# Mutating a Minibinder Against a Clostridial Chemotaxis Protein

The target is a methyl-accepting chemotaxis protein from Clostridium sp.

Target sequence: METMYDKTSKGSEAVNHVSQIVMDMNSAVSEIGLIKNTINDISEQTNLLALNAAIESSRAGEAGRGFVVVSDAMKKVLNEMNRFNISSDS

Starting binder sequence: PSEAVRLLAELRRLTDRATRVLDDYAAGDSDPESAVRALRVLIGSAEQRMATLDDLRVVHARLRAVAGS

Computed backbone of the complex, before any changes:
């Protein structure tokens, strides 16, 4: 048999548990947002690197083939970053 | 600080170093073979960090699905 005090105490503990779960979820959502913003910044820098490597490939003559390989590898990393951001939005 | 935050900091450092390698080459301070070799190492490291981040993302998504059940 539960008294009014016991039911109030159990209700308060249940609310505290739910509140903690909600706070943990909000913290996780905030961390995902920070990760996404950081990936966007790195992606922009990587895109500029790929462009600069492509420019150097056209200027470098025979050495330019090495810079083409590097530019392609950078674009692969850029695609992985973009896929990460799209998946994180879900 | 989570492992994801640490991996992102490493990605930023790798990208910064790659920028400096290209800048040094463009300024005439290094030969193209050395620049390409350094860039390939840095980009390979960045690929590894992205793969690890994706693994962490997959694990995190699975944990959230279980917790949401």
């Amino acid at each position: 048999m539960e008294t009014m005090y016991d039911k109030t105490s159990k209700g308060s503990e249940a609310v505290n548990h739910v509140s903690q779960i909600v706070m943990d979820m909000n913290s996780a959502v905030s961390e995902i947002g920070l990760i996404k913003n950081t990936i966007n910044d790195i992606s922009e820098q990587t895109n500029l690197l790929a462009l600069n490597a492509a420019i150097e490939s056209s200027r470098a003559g025979e050495a330019g083939r090495g810079f083409v390989v590097v530019s392609d590898a950078m674009k692969k990393v850029l695609n992985e970053m973009n896929r990460f951001n799209i998946s994180s939005d879900s | 600080p989570s492992e994801a935050v640490r991996l992102l900091a490493e990605l930023r450092r790798l990208t910064d170093r790659a920028t400096r390698v290209l800048d040094d080459y463009a300024a005439g301070d290094s030969d193209p073979e050395s620049a390409v070799r350094a860039l390939r190492v840095l980009i390979g490291s960045a690929e590894q960090r992205m793969a690890t981040l994706d693994d962490l993302r997959v694990v995190h998504a699975r944990l959230r699905a279980v917790a949401g059940s």

All structures and binding effects described here are predicted by computation, and none has been measured in the laboratory.

## 1. Leu39Ala/Met50Arg

The Leu39Ala/Met50Arg mutant is predicted to bind worse than the starting design, which remains the template, the best design so far. In the binder's second helix, Leu39 rests on target Val70, and Met50 lies against target Ile39, Glu80, Met81 and Phe84. Shrinking one hydrophobic side chain and charging another may weaken both patches, but the mutant cannot be placed reliably and the two effects cannot be separated.

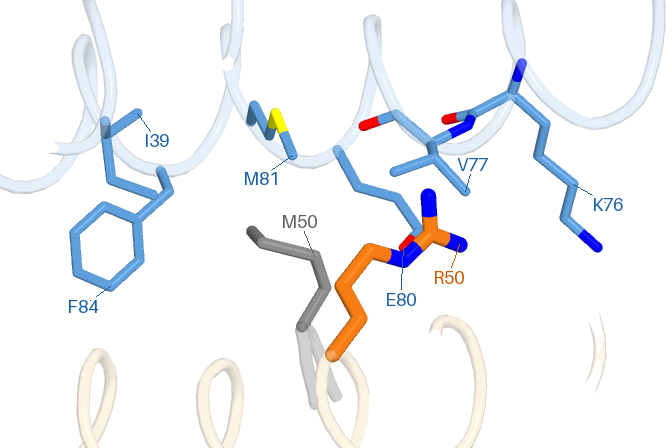
Met50Arg with the mutant laid onto the template's pose, showing the old side chain in gray, the new in orange, and target residues including Glu80, Met81 and Phe84 in blue. Here and below, any dashes link polar atoms that lie close in one sampled model; some don't hold up in repeat predictions, and the text doesn't count them.

## 2. Pro32Asp

For the Pro32Asp mutant, predicted binding strength persists at about the same level, and the template is kept. Pro32, at the start of the binder's second helix, touches target Ala63. Aspartate often suits the first turn of a helix, but this mutant has no dependable modelled pose, so its contacts cannot explain the result.

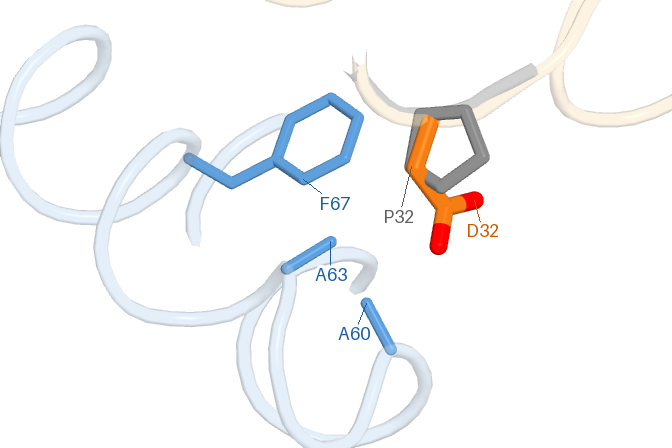
Pro32Asp beside target Ala60, Ala63 and Phe67.

## 3. Leu22Met

Per the model, binding after Leu22Met moves sharply upward, and this mutant becomes the template. Met22, in the binder's first helix, meets the same target residues as the leucine: Leu49, Asn52 and Phe67. Nearby, binder Tyr25 gains a hydrogen bond to target Glu56. The longer, unbranched methionine may fit this largely hydrophobic patch more comfortably and let its neighbor settle.

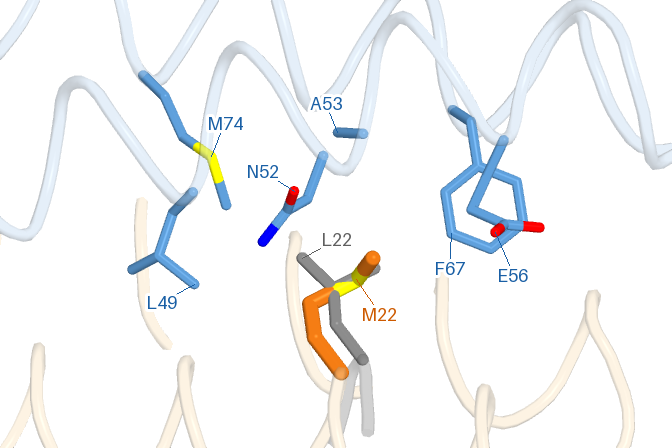
Leu22Met among target Leu49, Asn52, Ala53, Glu56, Phe67 and Met74.

## 4. Met50Arg

Computed binding after Met50Arg deteriorates greatly, so the template keeps its methionine. That side chain lies against target Glu80, Met81 and Phe84, whereas the arginine mutant has no trustworthy placement. In this template, a charged group may be hard to accommodate beside the two hydrophobic target residues, even with a glutamate close by.

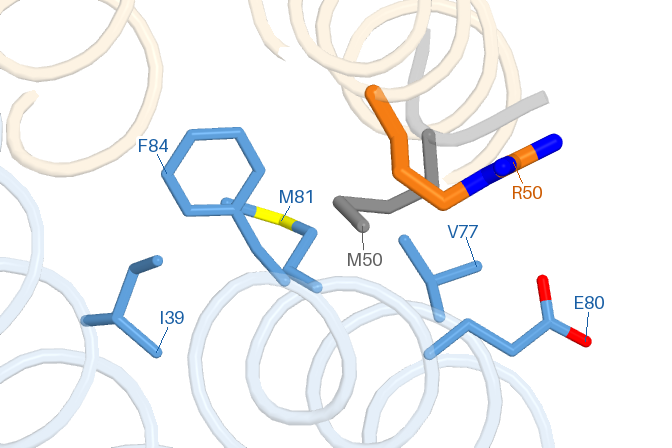
Met50Arg with target Ile39, Val77, Glu80, Met81 and Phe84.

## 5. Pro32Asp/Leu39Ala

In mutant Pro32Asp/Leu39Ala, predicted binding is severely diminished, and neither mutation is kept. Binder Pro32 and Leu39 contact target Ala63 and Val70, respectively, and the contacts of their replacements are uncertain. Although Pro32Asp is neutral in mutant 2, the template has since changed, so the loss cannot be assigned to Leu39Ala alone.

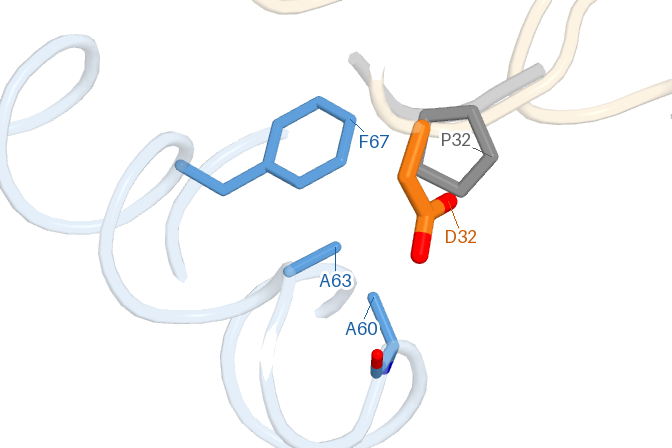
Pro32Asp near target Ala60, Ala63 and Phe67, with the mutant laid onto the template's pose.

## 6. Leu11Phe

Predicted affinity following Leu11Phe decreases steeply, and the template stands. Leu11, in the binder's first helix, only grazes target Ile42 and Met81. Such light contact need not mean there is room to spare: the rigid phenyl ring may crowd the target or the binder's own helices. No reliable pose is available to confirm this.

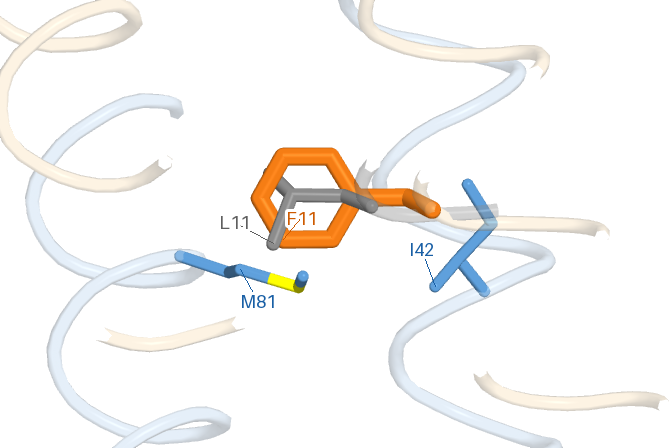
Leu11Phe beside target Ile42 and Met81.

## 7. Leu39Ala/Met50Arg

On the template containing Met22, Leu39Ala/Met50Arg is predicted to be strongly beneficial, and both mutations are carried forward. The binder shifts on the target. Its Ala39 touches target Gly66, where the leucine touched Val70. Its Arg50 gives up the methionine's contacts with target Met81 and Phe84, lies along target Lys76 and Val77, and forms a salt bridge with target Glu80, despite the lysine's like charge.

Binder Ala4, Leu8 and Met22 gain contacts with target Ile35, Leu34 and Ala53, respectively. In exchange, the hydrogen bonds from binder Thr15 to target Gln45 and from binder Tyr25 to target Glu56 disappear, and binder Val36 leaves target Gly66.

This sequence differs from mutant 4 only by Ala39, and from mutant 1 only by Met22, so each matters when the other and Arg50 are present. Plausibly, the small alanine and flexible methionine together permit a pose that suits the arginine.

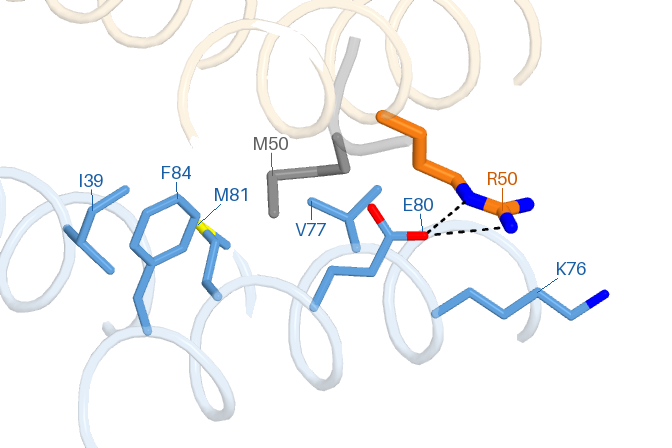
Met50Arg among target Ile39, Lys76, Val77, Glu80, Met81 and Phe84.

## 8. His60Asn

For the His60Asn mutant, modelled binding strength holds roughly steady, and the histidine stays. His60, in the binder's second helix, contacts target Ile32, Ile35, Phe84 and Ser88. The smaller asparagine keeps target Ile35 and Phe84, while binder Ala35 picks up target Ala63. The lost contacts may be minor, or offset by the new one.

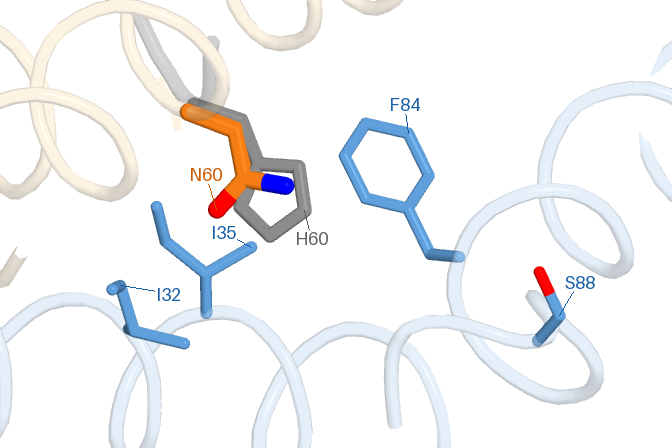
His60Asn with target Ile32, Ile35, Phe84 and Ser88.

## 9. Pro32Asp

Per the model, binding after Pro32Asp now moves far downward, and the proline is retained. Binder Pro32 only brushes target Ala63, and the aspartate mutant cannot be positioned with confidence, so the contacts do not explain the loss. Comparison with mutant 2 shows that tolerance on one template need not transfer to another.

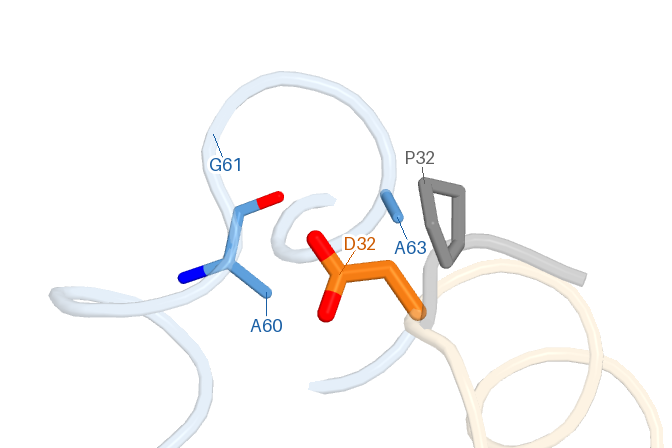
Pro32Asp near target Ala60, Gly61 and Ala63, with the mutant laid onto the template's pose.

## 10. Ala39Leu/Leu63Asn

Expected binding after Ala39Leu/Leu63Asn deteriorates markedly, and the template is unchanged. Binder residue 39 moves from target Gly66 back to Val70. Farther along the same helix, Asn63 makes no lasting contact where Leu63 covered target Ala28, Glu31 and Ile32.

The pose shifts as well. Binder Tyr25 regains its hydrogen bond to target Glu56, and binder Val36 meets target Gly66 and Phe67, but binder Ala4, Leu8 and Thr15 lose target Ile35, Leu34 and Ile42, respectively. Bulk at position 39 may undo the fit of mutant 7, although the lost hydrophobic contact at 63 could also be responsible.

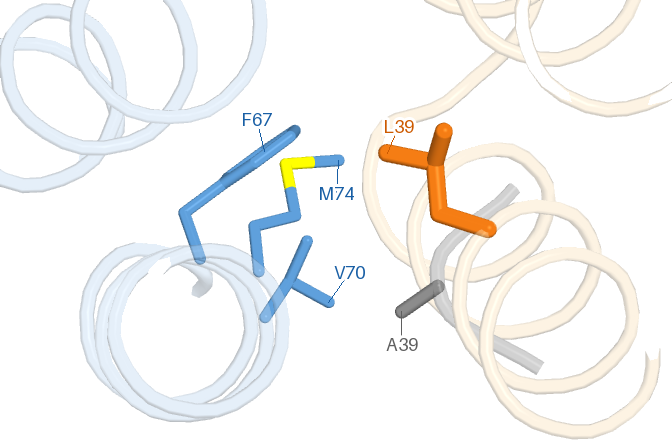
Ala39Leu near target Phe67, Val70 and Met74, with the old binder laid onto the new pose.

## 11. Tyr25Phe/Arg57Tyr

In mutant Tyr25Phe/Arg57Tyr, predicted binding is essentially preserved, and the pair is not adopted. Binder Phe25 lies against target Glu56 and Phe67 as the tyrosine does, suggesting that the hydroxyl is dispensable in this pose. In the binder's second helix, Tyr57 keeps target Phe84 and adds target Arg83, but loses the arginine's hydrogen bond to the backbone of target Glu80. Binder Asp54 gains a salt bridge with target Arg83, so gains and losses may cancel.

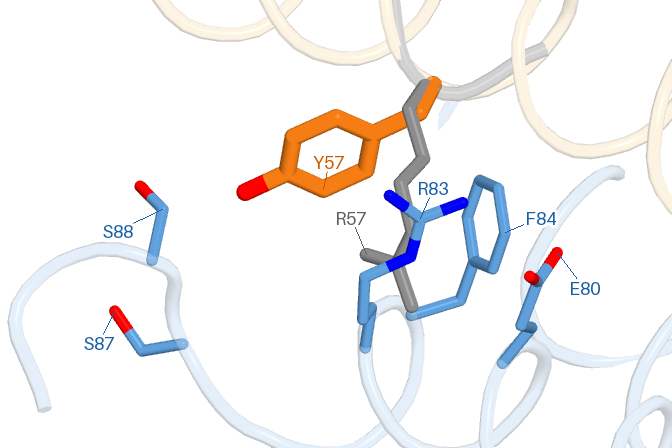
Arg57Tyr with target Glu80, Arg83, Phe84, Ser87 and Ser88.

## 12. Arg12Lys

Computed affinity following Arg12Lys is about maintained, and the template keeps arginine. Arg12, in the binder's first helix, lies on target Thr38 and Ile42 and forms a salt bridge with target Asp41. Lysine retains only the Ile42 contact and adds a hydrogen bond to target Gln45. One polar partner apparently substitutes for another.

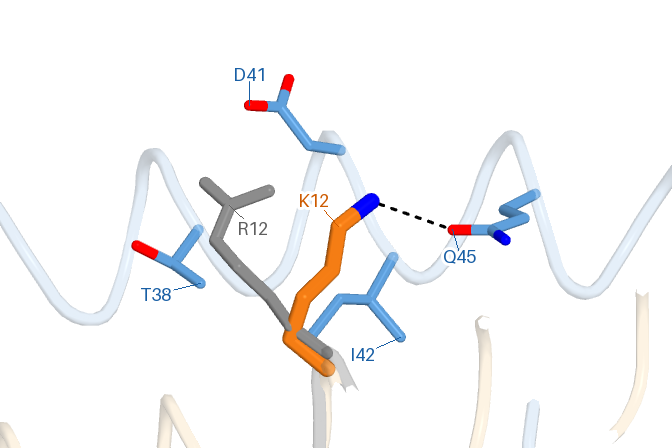
Arg12Lys with target Thr38, Asp41, Ile42 and Gln45.

## 13. Leu8Glu

Leu8Glu is predicted to be highly detrimental and is discarded. Leu8, in the binder's first helix, nestles against target Leu34, Ile35 and Thr38. The mutant's placement is unresolved, but a likely cost is burying a carboxylate against a mostly nonpolar patch, where none of these residues can balance its charge.

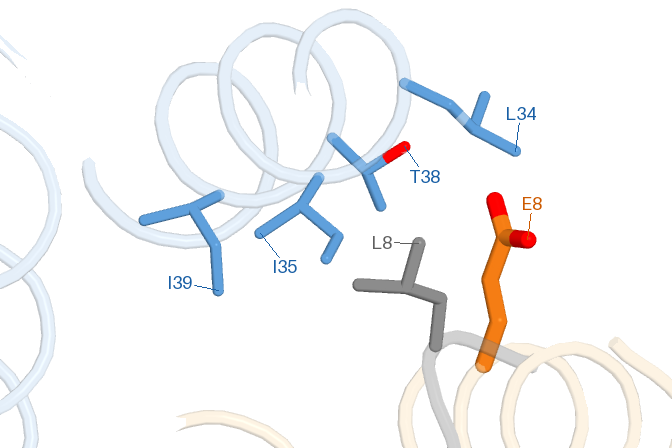
Leu8Glu near target Leu34, Ile35, Thr38 and Ile39, with the mutant laid onto the template's pose.

## 14. Leu42Ile/Arg49Thr

For the Leu42Ile/Arg49Thr mutant, predicted binding strength shrinks drastically, and the template stands. In the binder's second helix, Leu42 contacts target Val70 and Met74, while Arg49 lies on target Val77 and hydrogen-bonds to target Thr46. Both replacements are beta-branched, which helices tend to accept less readily, and threonine lacks arginine's reach. Either mutation could be responsible, and the mutant gives no firm pose to distinguish them.

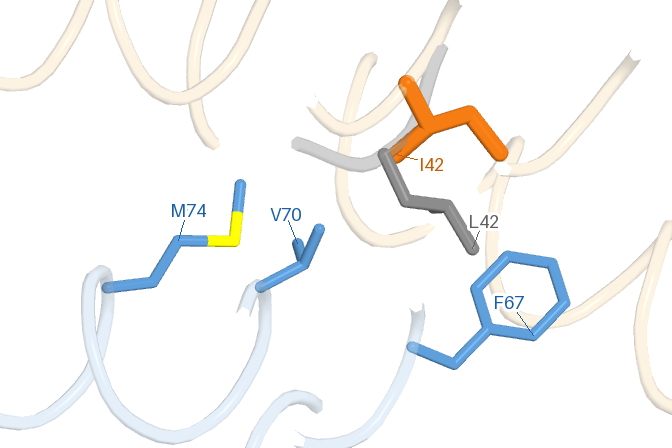
Leu42Ile beside target Phe67, Val70 and Met74.

## 15. Arg64His

Per the model, binding after Arg64His moves neither clearly up nor down, and the mutation is not kept. Arg64, late in the binder's second helix, skims target Ile32, Ser87, Ser88 and Ser90, whereas histidine settles against target Ile32 alone. This peripheral position seems to contribute similarly with either residue.

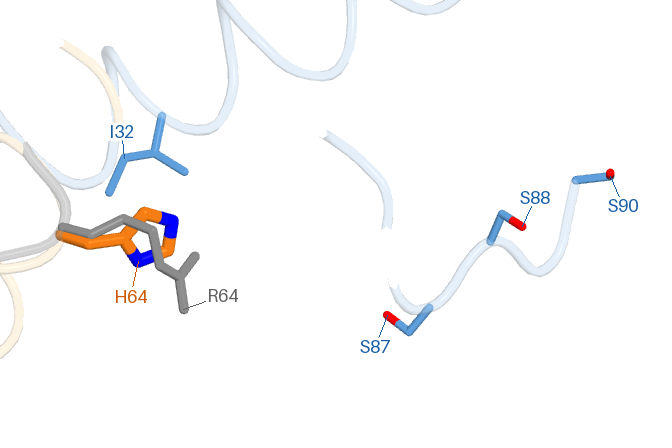
Arg64His with target Ile32, Ser87, Ser88 and Ser90.

## 16. Arg50Ile/Leu63Asn

Modelled binding after Arg50Ile/Leu63Asn deteriorates sharply, and the template is retained. Isoleucine cannot reproduce the salt bridge from binder Arg50 to target Glu80, and asparagine is a polar substitute for binder Leu63 against target Ala28, Glu31 and Ile32. The mutant's own contacts are uncertain. Leu63Asn also appears in mutant 10, which makes it a suspect, but it is never tested alone.

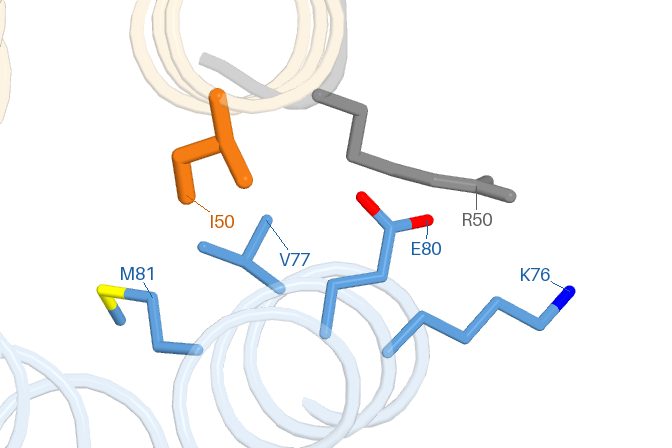
Arg50Ile near target Lys76, Val77, Glu80 and Met81, with the mutant laid onto the template's pose.

## The final design and what the target favors

The best design is mutant 7, which carries Leu22Met/Leu39Ala/Met50Arg. It is predicted to bind far better than the starting design, and its interface is modelled with confidence.

Final binder sequence: PSEAVRLLAELRRLTDRATRVMDDYAAGDSDPESAVRAARVLIGSAEQRRATLDDLRVVHARLRAVAGS

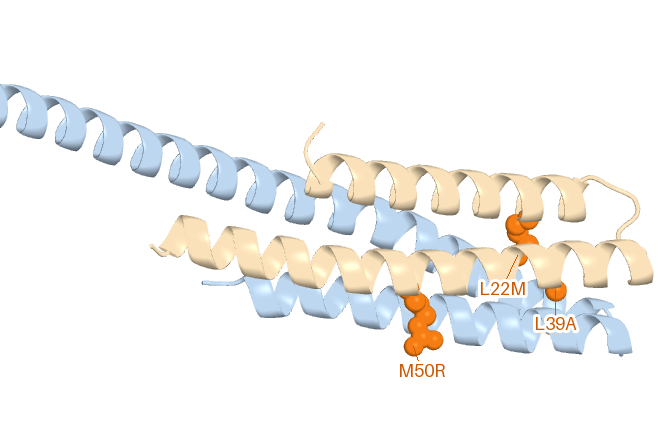
The whole final complex, with the target in pale blue, the binder in pale orange and the side chains that differ from the start as orange spheres.

The predictions favor a long, mostly hydrophobic binder face laid along the target's helices. On the binder's first helix, they favor a nonpolar residue at position 8, against target Leu34 and Ile35, and a flexible methionine at 22, against target Leu49 and Phe67. On the second, they favor a small alanine at 39, opposite target Gly66, together with an arginine at 50 that reaches target Glu80. That pair is predicted to help with Met22 and to hurt with Leu22.

Binder Leu42 against target Val70 and Met74, the long Arg49 reaching target Thr46, and Leu63 against target Ala28 and Ile32 also appear worth keeping, although the evidence comes only from double mutants. Binder positions 12, 25, 57, 60 and 64 accept the substitutions tried, without clear gain.

The predictions disfavor a negative charge at binder position 8, a bulky phenylalanine at 11, aspartate at 32 in the final design, and arginine at 50 while leucine remains at 39. Above all, they favor choosing positions 22, 39 and 50 as a set.